Researcher: The target is 4-carboxymuconolactone decarboxylase from Rhodobacterales. The site is mostly helical, with a few loop residues.

Target sequence: MNSKIKLGMKTRKSVLGKDHLDKVSENITDLDKPFQEFITEYAWGNVWSNPKLSKRERSMLTLVILASQGSYEEFKLHVKACRNTETSPDDMIEAMMHVAIYAGLPKANSAIKLIKEEIKLWN

Starting nanobody: QVQLQESGGGLVQTGGSLRLSCKASGRTFSRLAMAWSRQAPGKQREFVASILWDEDRTYYSGSVKGRFTVSRDNAKETVYLQMNDLKPEDSAVYYCAALELLPGSLGGSFKIYWGRGTQVTVSS

Structure prediction before any mutation:
Amino acid sequence: MNSKIKLGMKTRKSVLGKDHLDKVSENITDLDKPFQEFITEYAWGNVWSNPKLSKRERSMLTLVILASQGSYEEFKLHVKACRNTETSPDDMIEAMMHVAIYAGLPKANSAIKLIKEEIKLWN
Amino acid sequence: QVQLQESGGGLVQTGGSLRLSCKASGRTFSRLAMAWSRQAPGKQREFVASILWDEDRTYYSGSVKGRFTVSRDNAKETVYLQMNDLKPEDSAVYYCAALELLPGSLGGSFKIYWGRGTQVTVSS
């Protein structure tokens, strides 16, 4: 087994959680297996595992990209992940200020609504 | 949106060869991973081969490994399936698939686009 894939599985689990990783693993078929291995190796084993940026910083970048693209299903998942990457609600709101300036207020407002909905569950 | 058009199917005798093509229209072919699946009458669709946007990473089902070769030409936005040493059990409708990898998080956020399929019939 590739050492980057092993590292990627560990990092992916620490960021997204075991339950989520288990559900993804249960649904892998031969069609998407090579793509799942690629994601695990390059996104998680290379990018997310590189200590040059903290997990917190990587979460903030990810939220900005997803909100700017309007990818709200994936955005909600990464808001949940922020609990694991030590990305505070204040951090998330500050990241959305950049979305408002560079991608537009409607996208930032939609993203902030999703943040508020998720952090209610943190109590 | 990605549209896929397969071609190259037909009737061939056992031991023969065919080359299937799948033209992808739309944007950013280099962001698409490509795959071939097939479905024989009365059977479930099964995976045949795939090729990632990393040109050297290919994957084959056990039933076709060593006989089939998948390749891609990014300038022509086309993926190919070279099928050699064909057998009657290879008779099926062959479908092209494109997988658009979405950035992020889940490792499962793909958009999958399917072609209409092309019939391959291998006679005894």

Modeller: Every structure and outcome here is computed, not measured. Numbering runs sequentially along each chain, with no antibody scheme, and each candidate is built on and compared with the running best.

Researcher: What verdict would you give S109G, in CDR3?

Modeller: Neutral; predicted binding is about flat. Ser109 only grazes the target's Glu74, and the glycine version has no reliable pose to interpret. The start remains the running best.

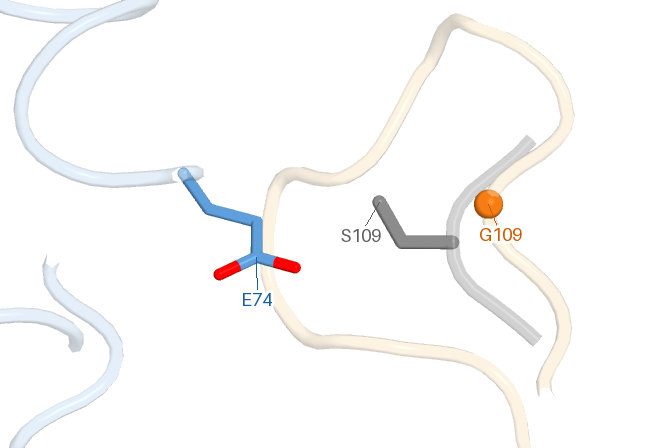
S109G beside target Glu74, with the old side chain gray, the new one orange and target residues blue. Each close-up shows one of several predicted models, with close polar atoms joined by dashes; the text follows the consensus of the predictions, so the two can differ.

Researcher: Give me a call on R57E+S105D: keep, cut, or indifferent?

Modeller: Cut; predicted binding worsens. Arg57 in CDR2 forms a salt bridge with target Glu41, and Ser105 in CDR3 brushes target Glu74. Both swaps could bring like charges together, but the new pose is uncertain and neither can be singled out.

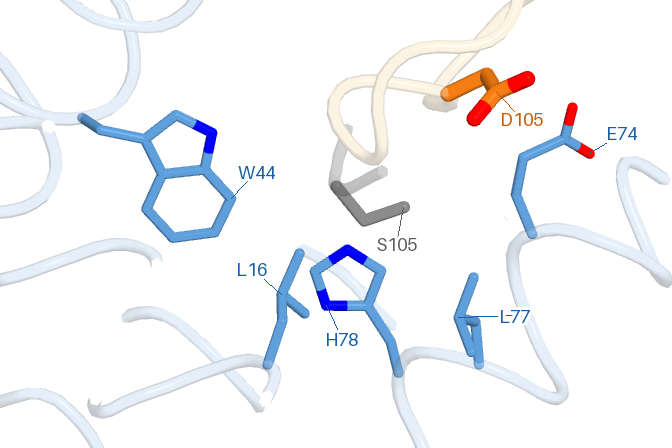
S105D laid onto the earlier pose, with target Leu16, Trp44, Glu74, Leu77 and His78.

Researcher: Is binding gained or reduced with L52W+I112L?

Modeller: Reduced, in the prediction. Leu52 in CDR2 rests against target Pro34, Phe35 and Phe38, and Ile112 in CDR3 against target Leu31. Tryptophan may be too bulky there, though this pair gives no dependable pose to check.

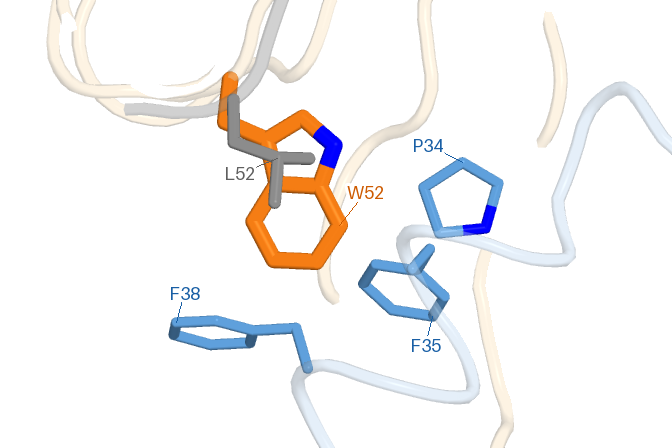
L52W with target Pro34, Phe35 and Phe38.

Researcher: Your verdict on L52P+L106F?

Modeller: Neutral; modelled binding hardly moves. Pro52 keeps only target Phe35, which binder Ser50 now also meets. In CDR3, Leu106's backbone hydrogen bond to target Arg12 gives way to one from Phe106 to target Trp44, plus packing against Ile39 and Ala43. Gains and losses may cancel, and neither swap is kept.

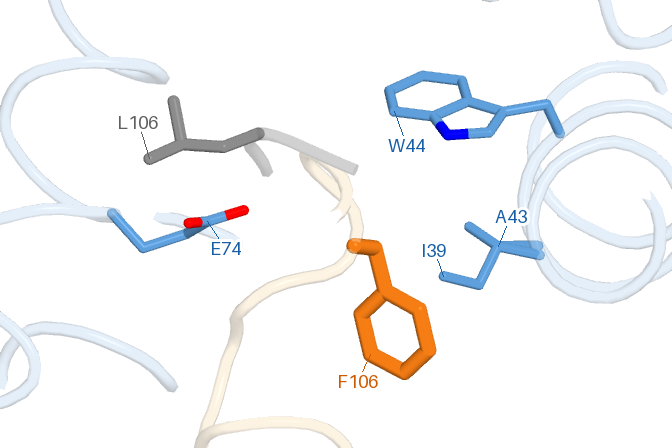
L106F with target Ile39, Ala43, Trp44 and Glu74, the old binder laid onto the new pose.

Researcher: Keep, cut, or indifferent on L52W+P103D?

Modeller: Cut; computed binding worsens, with no trustworthy pose. Tryptophan again replaces the leucine on the target's Pro34, Phe35 and Phe38, while aspartate replaces a CDR3 proline that skims target Leu66 and Gln69. Crowding at binder position 52 would fit both tryptophan candidates, but each includes another swap.

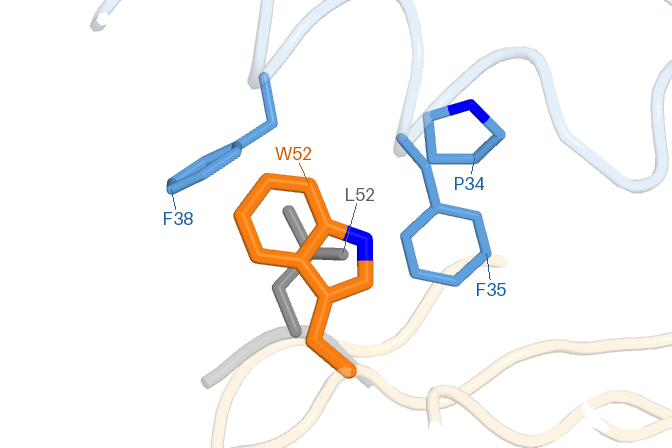
L52W beside target Pro34, Phe35 and Phe38.

Researcher: Is binding gained or reduced with P103F?

Modeller: Neither; it is predicted to stay about the same. Pro103's contact with target Leu66 and Gln69 is marginal, and where the phenylalanine would sit is unclear. We stay with the start.

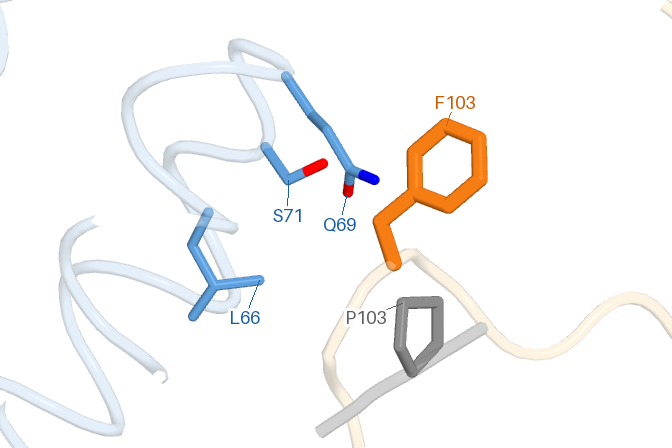
P103F with target Leu66, Gln69 and Ser71.

Researcher: What verdict would you give G107Y+I112L?

Modeller: Favourable; predicted binding rises sharply, making this the running best. Gly107 in CDR3 scarcely reaches target Arg12 and Val24. Tyr107 nestles against the target's Leu16, Glu74, Leu77 and His78, with a hydrogen bond to His78 and a backbone one to His20. Binder Pro103 and Ser105 gain packing against target Glu74 and Phe35 respectively, while Leu112 meets target Leu31 as isoleucine does. A ring with a hydroxyl suits such a partly greasy, partly polar surface, although this candidate cannot separate the two swaps.

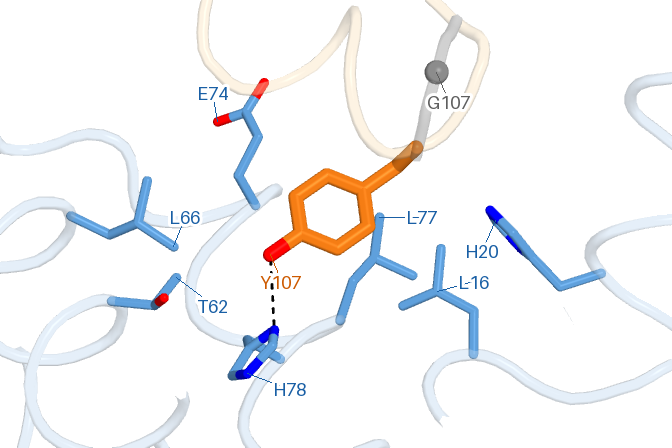
G107Y with target residues including Leu16, His20, Glu74, Leu77 and His78.

Researcher: Your call on A35L+A97P?

Modeller: Cut; expected binding is far worse. These alanines, in CDR1 and CDR3, both lightly touch target Leu31. Leucine might crowd the nanobody's fold or proline distort its backbone, but the pose is too uncertain to tell.

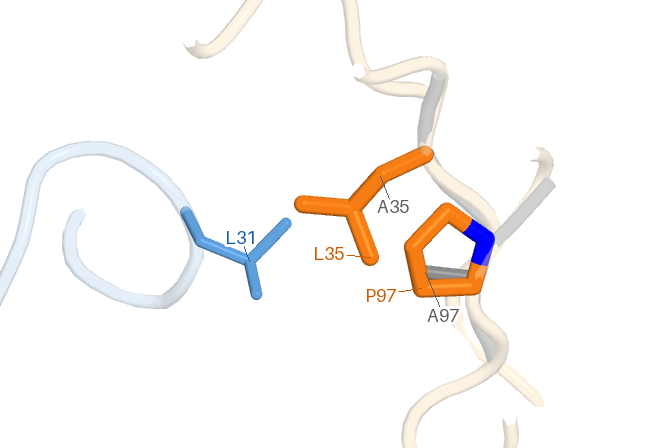
A35L+A97P laid onto the earlier pose, with target Leu31.

Researcher: Gained or reduced with D56S?

Modeller: Neither; predicted binding is essentially unchanged, so it is not carried forward. Neither residue at this CDR2 position holds a steady target contact. Neighbouring Arg57 loses its packing against target Phe38 at no evident cost.

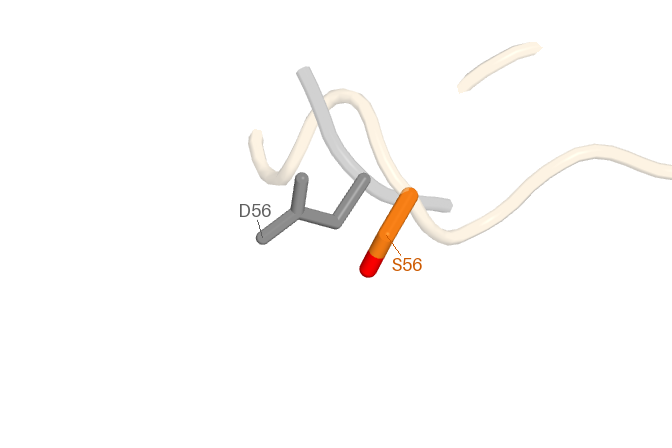
D56S, with no target residue close enough to draw.

Researcher: Your verdict on W53L+G104D?

Modeller: Unfavourable; modelled binding drops steeply. Trp53 in CDR2 covers target Phe35 and Phe38, whereas Leu53 reaches only Phe38, and binder Arg57 comes off that ring. In CDR3, Gly104 just brushes target Glu74, but Asp104 presses a like charge against it. Lost aromatic packing and repulsion could both contribute.

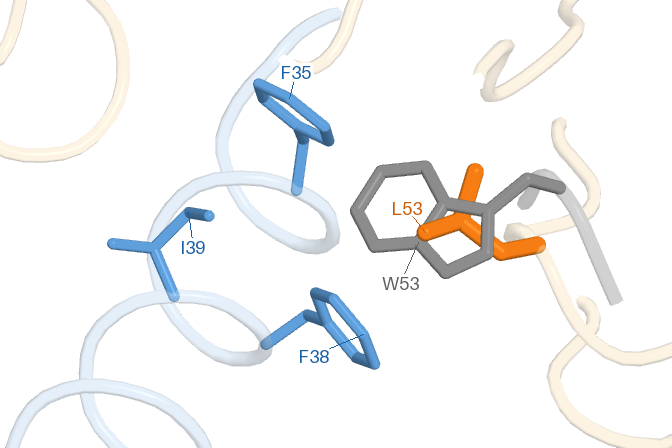
W53L with target Phe35, Phe38 and Ile39.

Researcher: Keep, cut, or indifferent on S50Y+Y59I?

Modeller: Cut; predicted binding is much worse. In CDR2, Tyr59 lies against target Pro34, which Ser50 grazes. Aromatic rings stack well on proline, so losing one may hurt, as may added bulk at binder position 50. No reliable pose settles it.

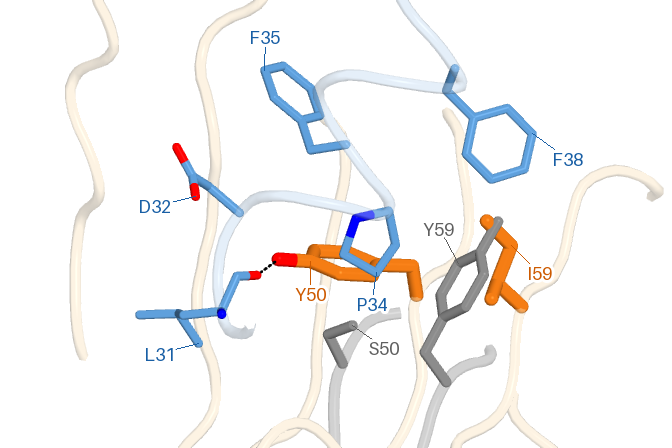
S50Y+Y59I with target Leu31, Asp32, Pro34, Phe35 and Phe38.

Researcher: Is binding gained or reduced with D56S+Y107G?

Modeller: Greatly reduced, by prediction. Gly107 makes backbone hydrogen bonds to target Arg12 and His20, but the tyrosine's packing and its bond to target His78 vanish. Binder Pro103 and Ser105 also lose their packing against target Glu74 and Phe35. Since D56S alone is neutral, the loss points to the missing tyrosine.

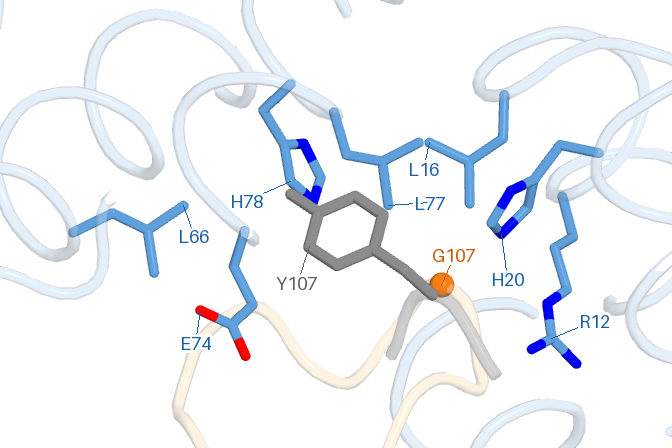
Y107G with target residues including Arg12, Leu16, His20, Glu74, Leu77 and His78.

Researcher: What verdict would you give S105D alone?

Modeller: Unfavourable; computed binding falls a long way. In the running best, Ser105 sits against target Phe35 and Ile39. Burying a charge on those hydrophobic side chains is probably costly, though the aspartate cannot be placed with confidence.

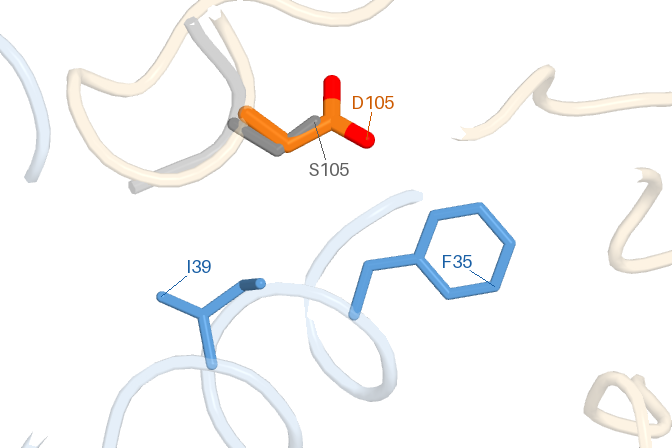
S105D with target Phe35 and Ile39.

Researcher: Give me a call on F110L.

Modeller: Cut; predicted binding worsens greatly. Phe110 in CDR3 leans on target Asp32 and Phe35, and the leucine version finds no convincing pose. Leucine is hydrophobic too, so the ring's size and flat shape seem to matter.

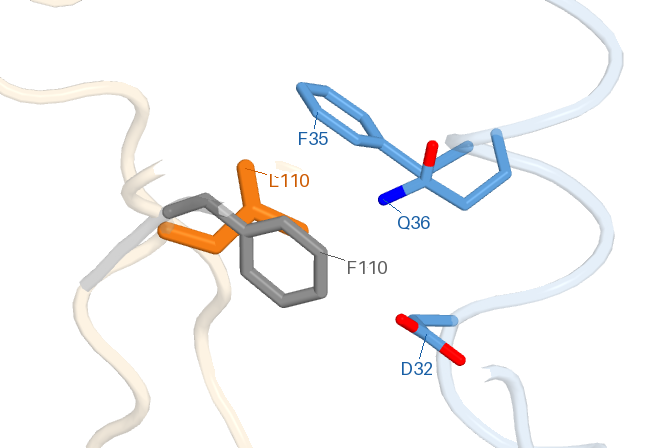
F110L with target Asp32, Phe35 and Gln36.

Researcher: Gained or reduced with G104K+Y107L?

Modeller: Reduced, and the predicted loss is large. Leu107 still meets target Leu16, Glu74 and Leu77 and adds a backbone hydrogen bond to Arg12, but the bonds to His20 and His78 go. Lys104 has no steady contact, where glycine skims target Glu74. Binder Pro103 also leaves that glutamate, while binder Leu99 picks up target Leu31. Greasy bulk may be no substitute for tyrosine, though the lysine could share the blame.

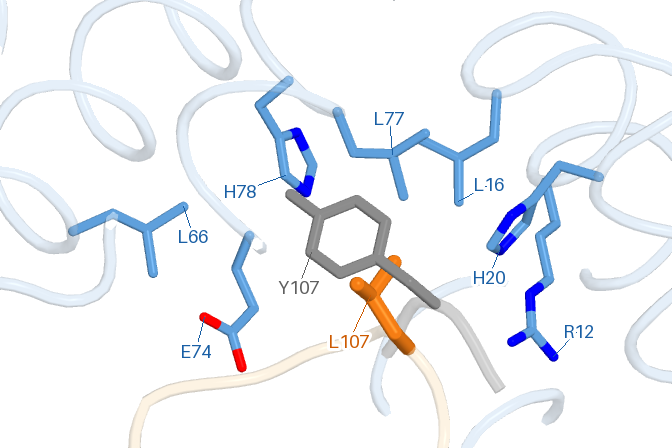
Y107L with target residues including Arg12, Leu16, His20, Glu74, Leu77 and His78.

Researcher: Your verdict on D56S+L102S?

Modeller: Favourable; predicted binding goes up, and both swaps enter the running best. Neither position steadily touches the target before or after, so contacts don't explain it. D56S alone is flat, which suggests L102S, in CDR3, or the combination.

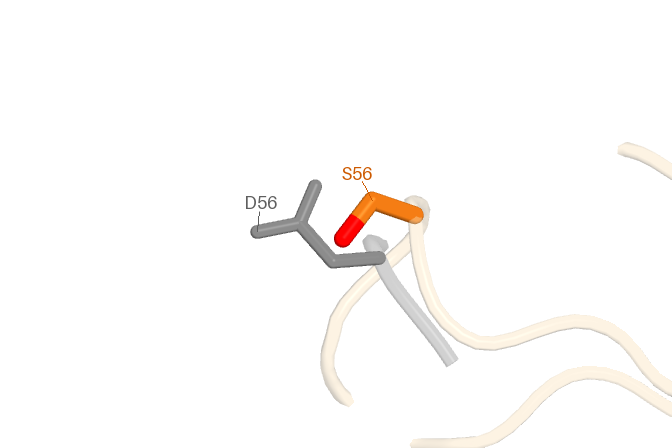
D56S, with no target residue within drawing distance.

Researcher: Keep, cut, or indifferent on L106A?

Modeller: Keep; modelled binding improves, giving a new running best. Leu106 by now packs against target Ala43 and Trp44, with a backbone hydrogen bond to Trp44. Ala106 gives up Ala43, keeps both Trp44 contacts and adds a backbone bond to target Arg12. Backbone placement seems to count for more than bulk here, which also fits the flat candidate containing L106F.

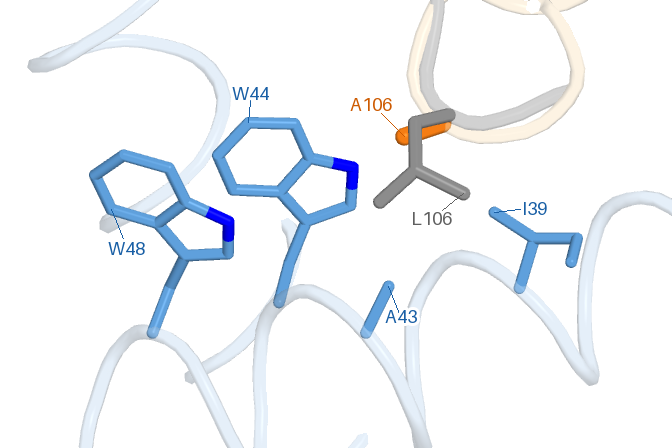
L106A with target Ile39, Ala43, Trp44 and Trp48.

Researcher: Which design is best overall?

Modeller: The one carrying D56S+L102S+L106A+G107Y+I112L. It is predicted to bind far better than the start, with a confidently modelled interface.

Final sequence: QVQLQESGGGLVQTGGSLRLSCKASGRTFSRLAMAWSRQAPGKQREFVASILWDESRTYYSGSVKGRFTVSRDNAKETVYLQMNDLKPEDSAVYYCAALELSPGSAYGSFKLYWGRGTQVTVSS

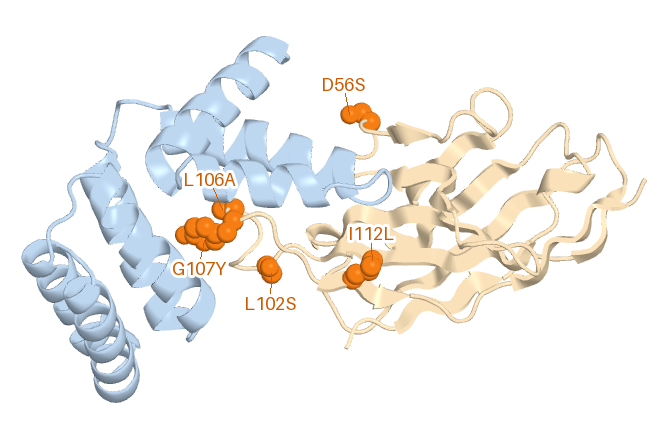
The whole final complex, target pale blue and binder pale orange, with side chains that differ from the start as orange spheres.

Researcher: What does this target want from a binder?

Modeller: The predictions favour hydrophobic and aromatic cover over the target's Pro34, Phe35 and Phe38, supplied by binder Leu52, Trp53, Tyr59, Leu99, Leu101 and Phe110. Binder Phe47, Leu112 and Trp114 surround target Leu31, and binder Arg57 pairs with target Glu41.

In CDR3, they favour tyrosine at 107, combining packing with a hydrogen bond to target His78. Its neighbours are small and uncharged: Ser105 lies on target Phe35 and Ile39, Ala106 makes backbone bonds to target Arg12 and Trp44, and Gly108 makes one to target Gln36.

They most directly disfavour aspartate at binder position 105, leucine at 110 and glycine at 107. On the weaker evidence of paired swaps, they also argue against acids facing target Glu41 or Glu74, bulkier residues at binder positions 35, 50 and 52, proline at 97, and removing the rings at 53 and 59.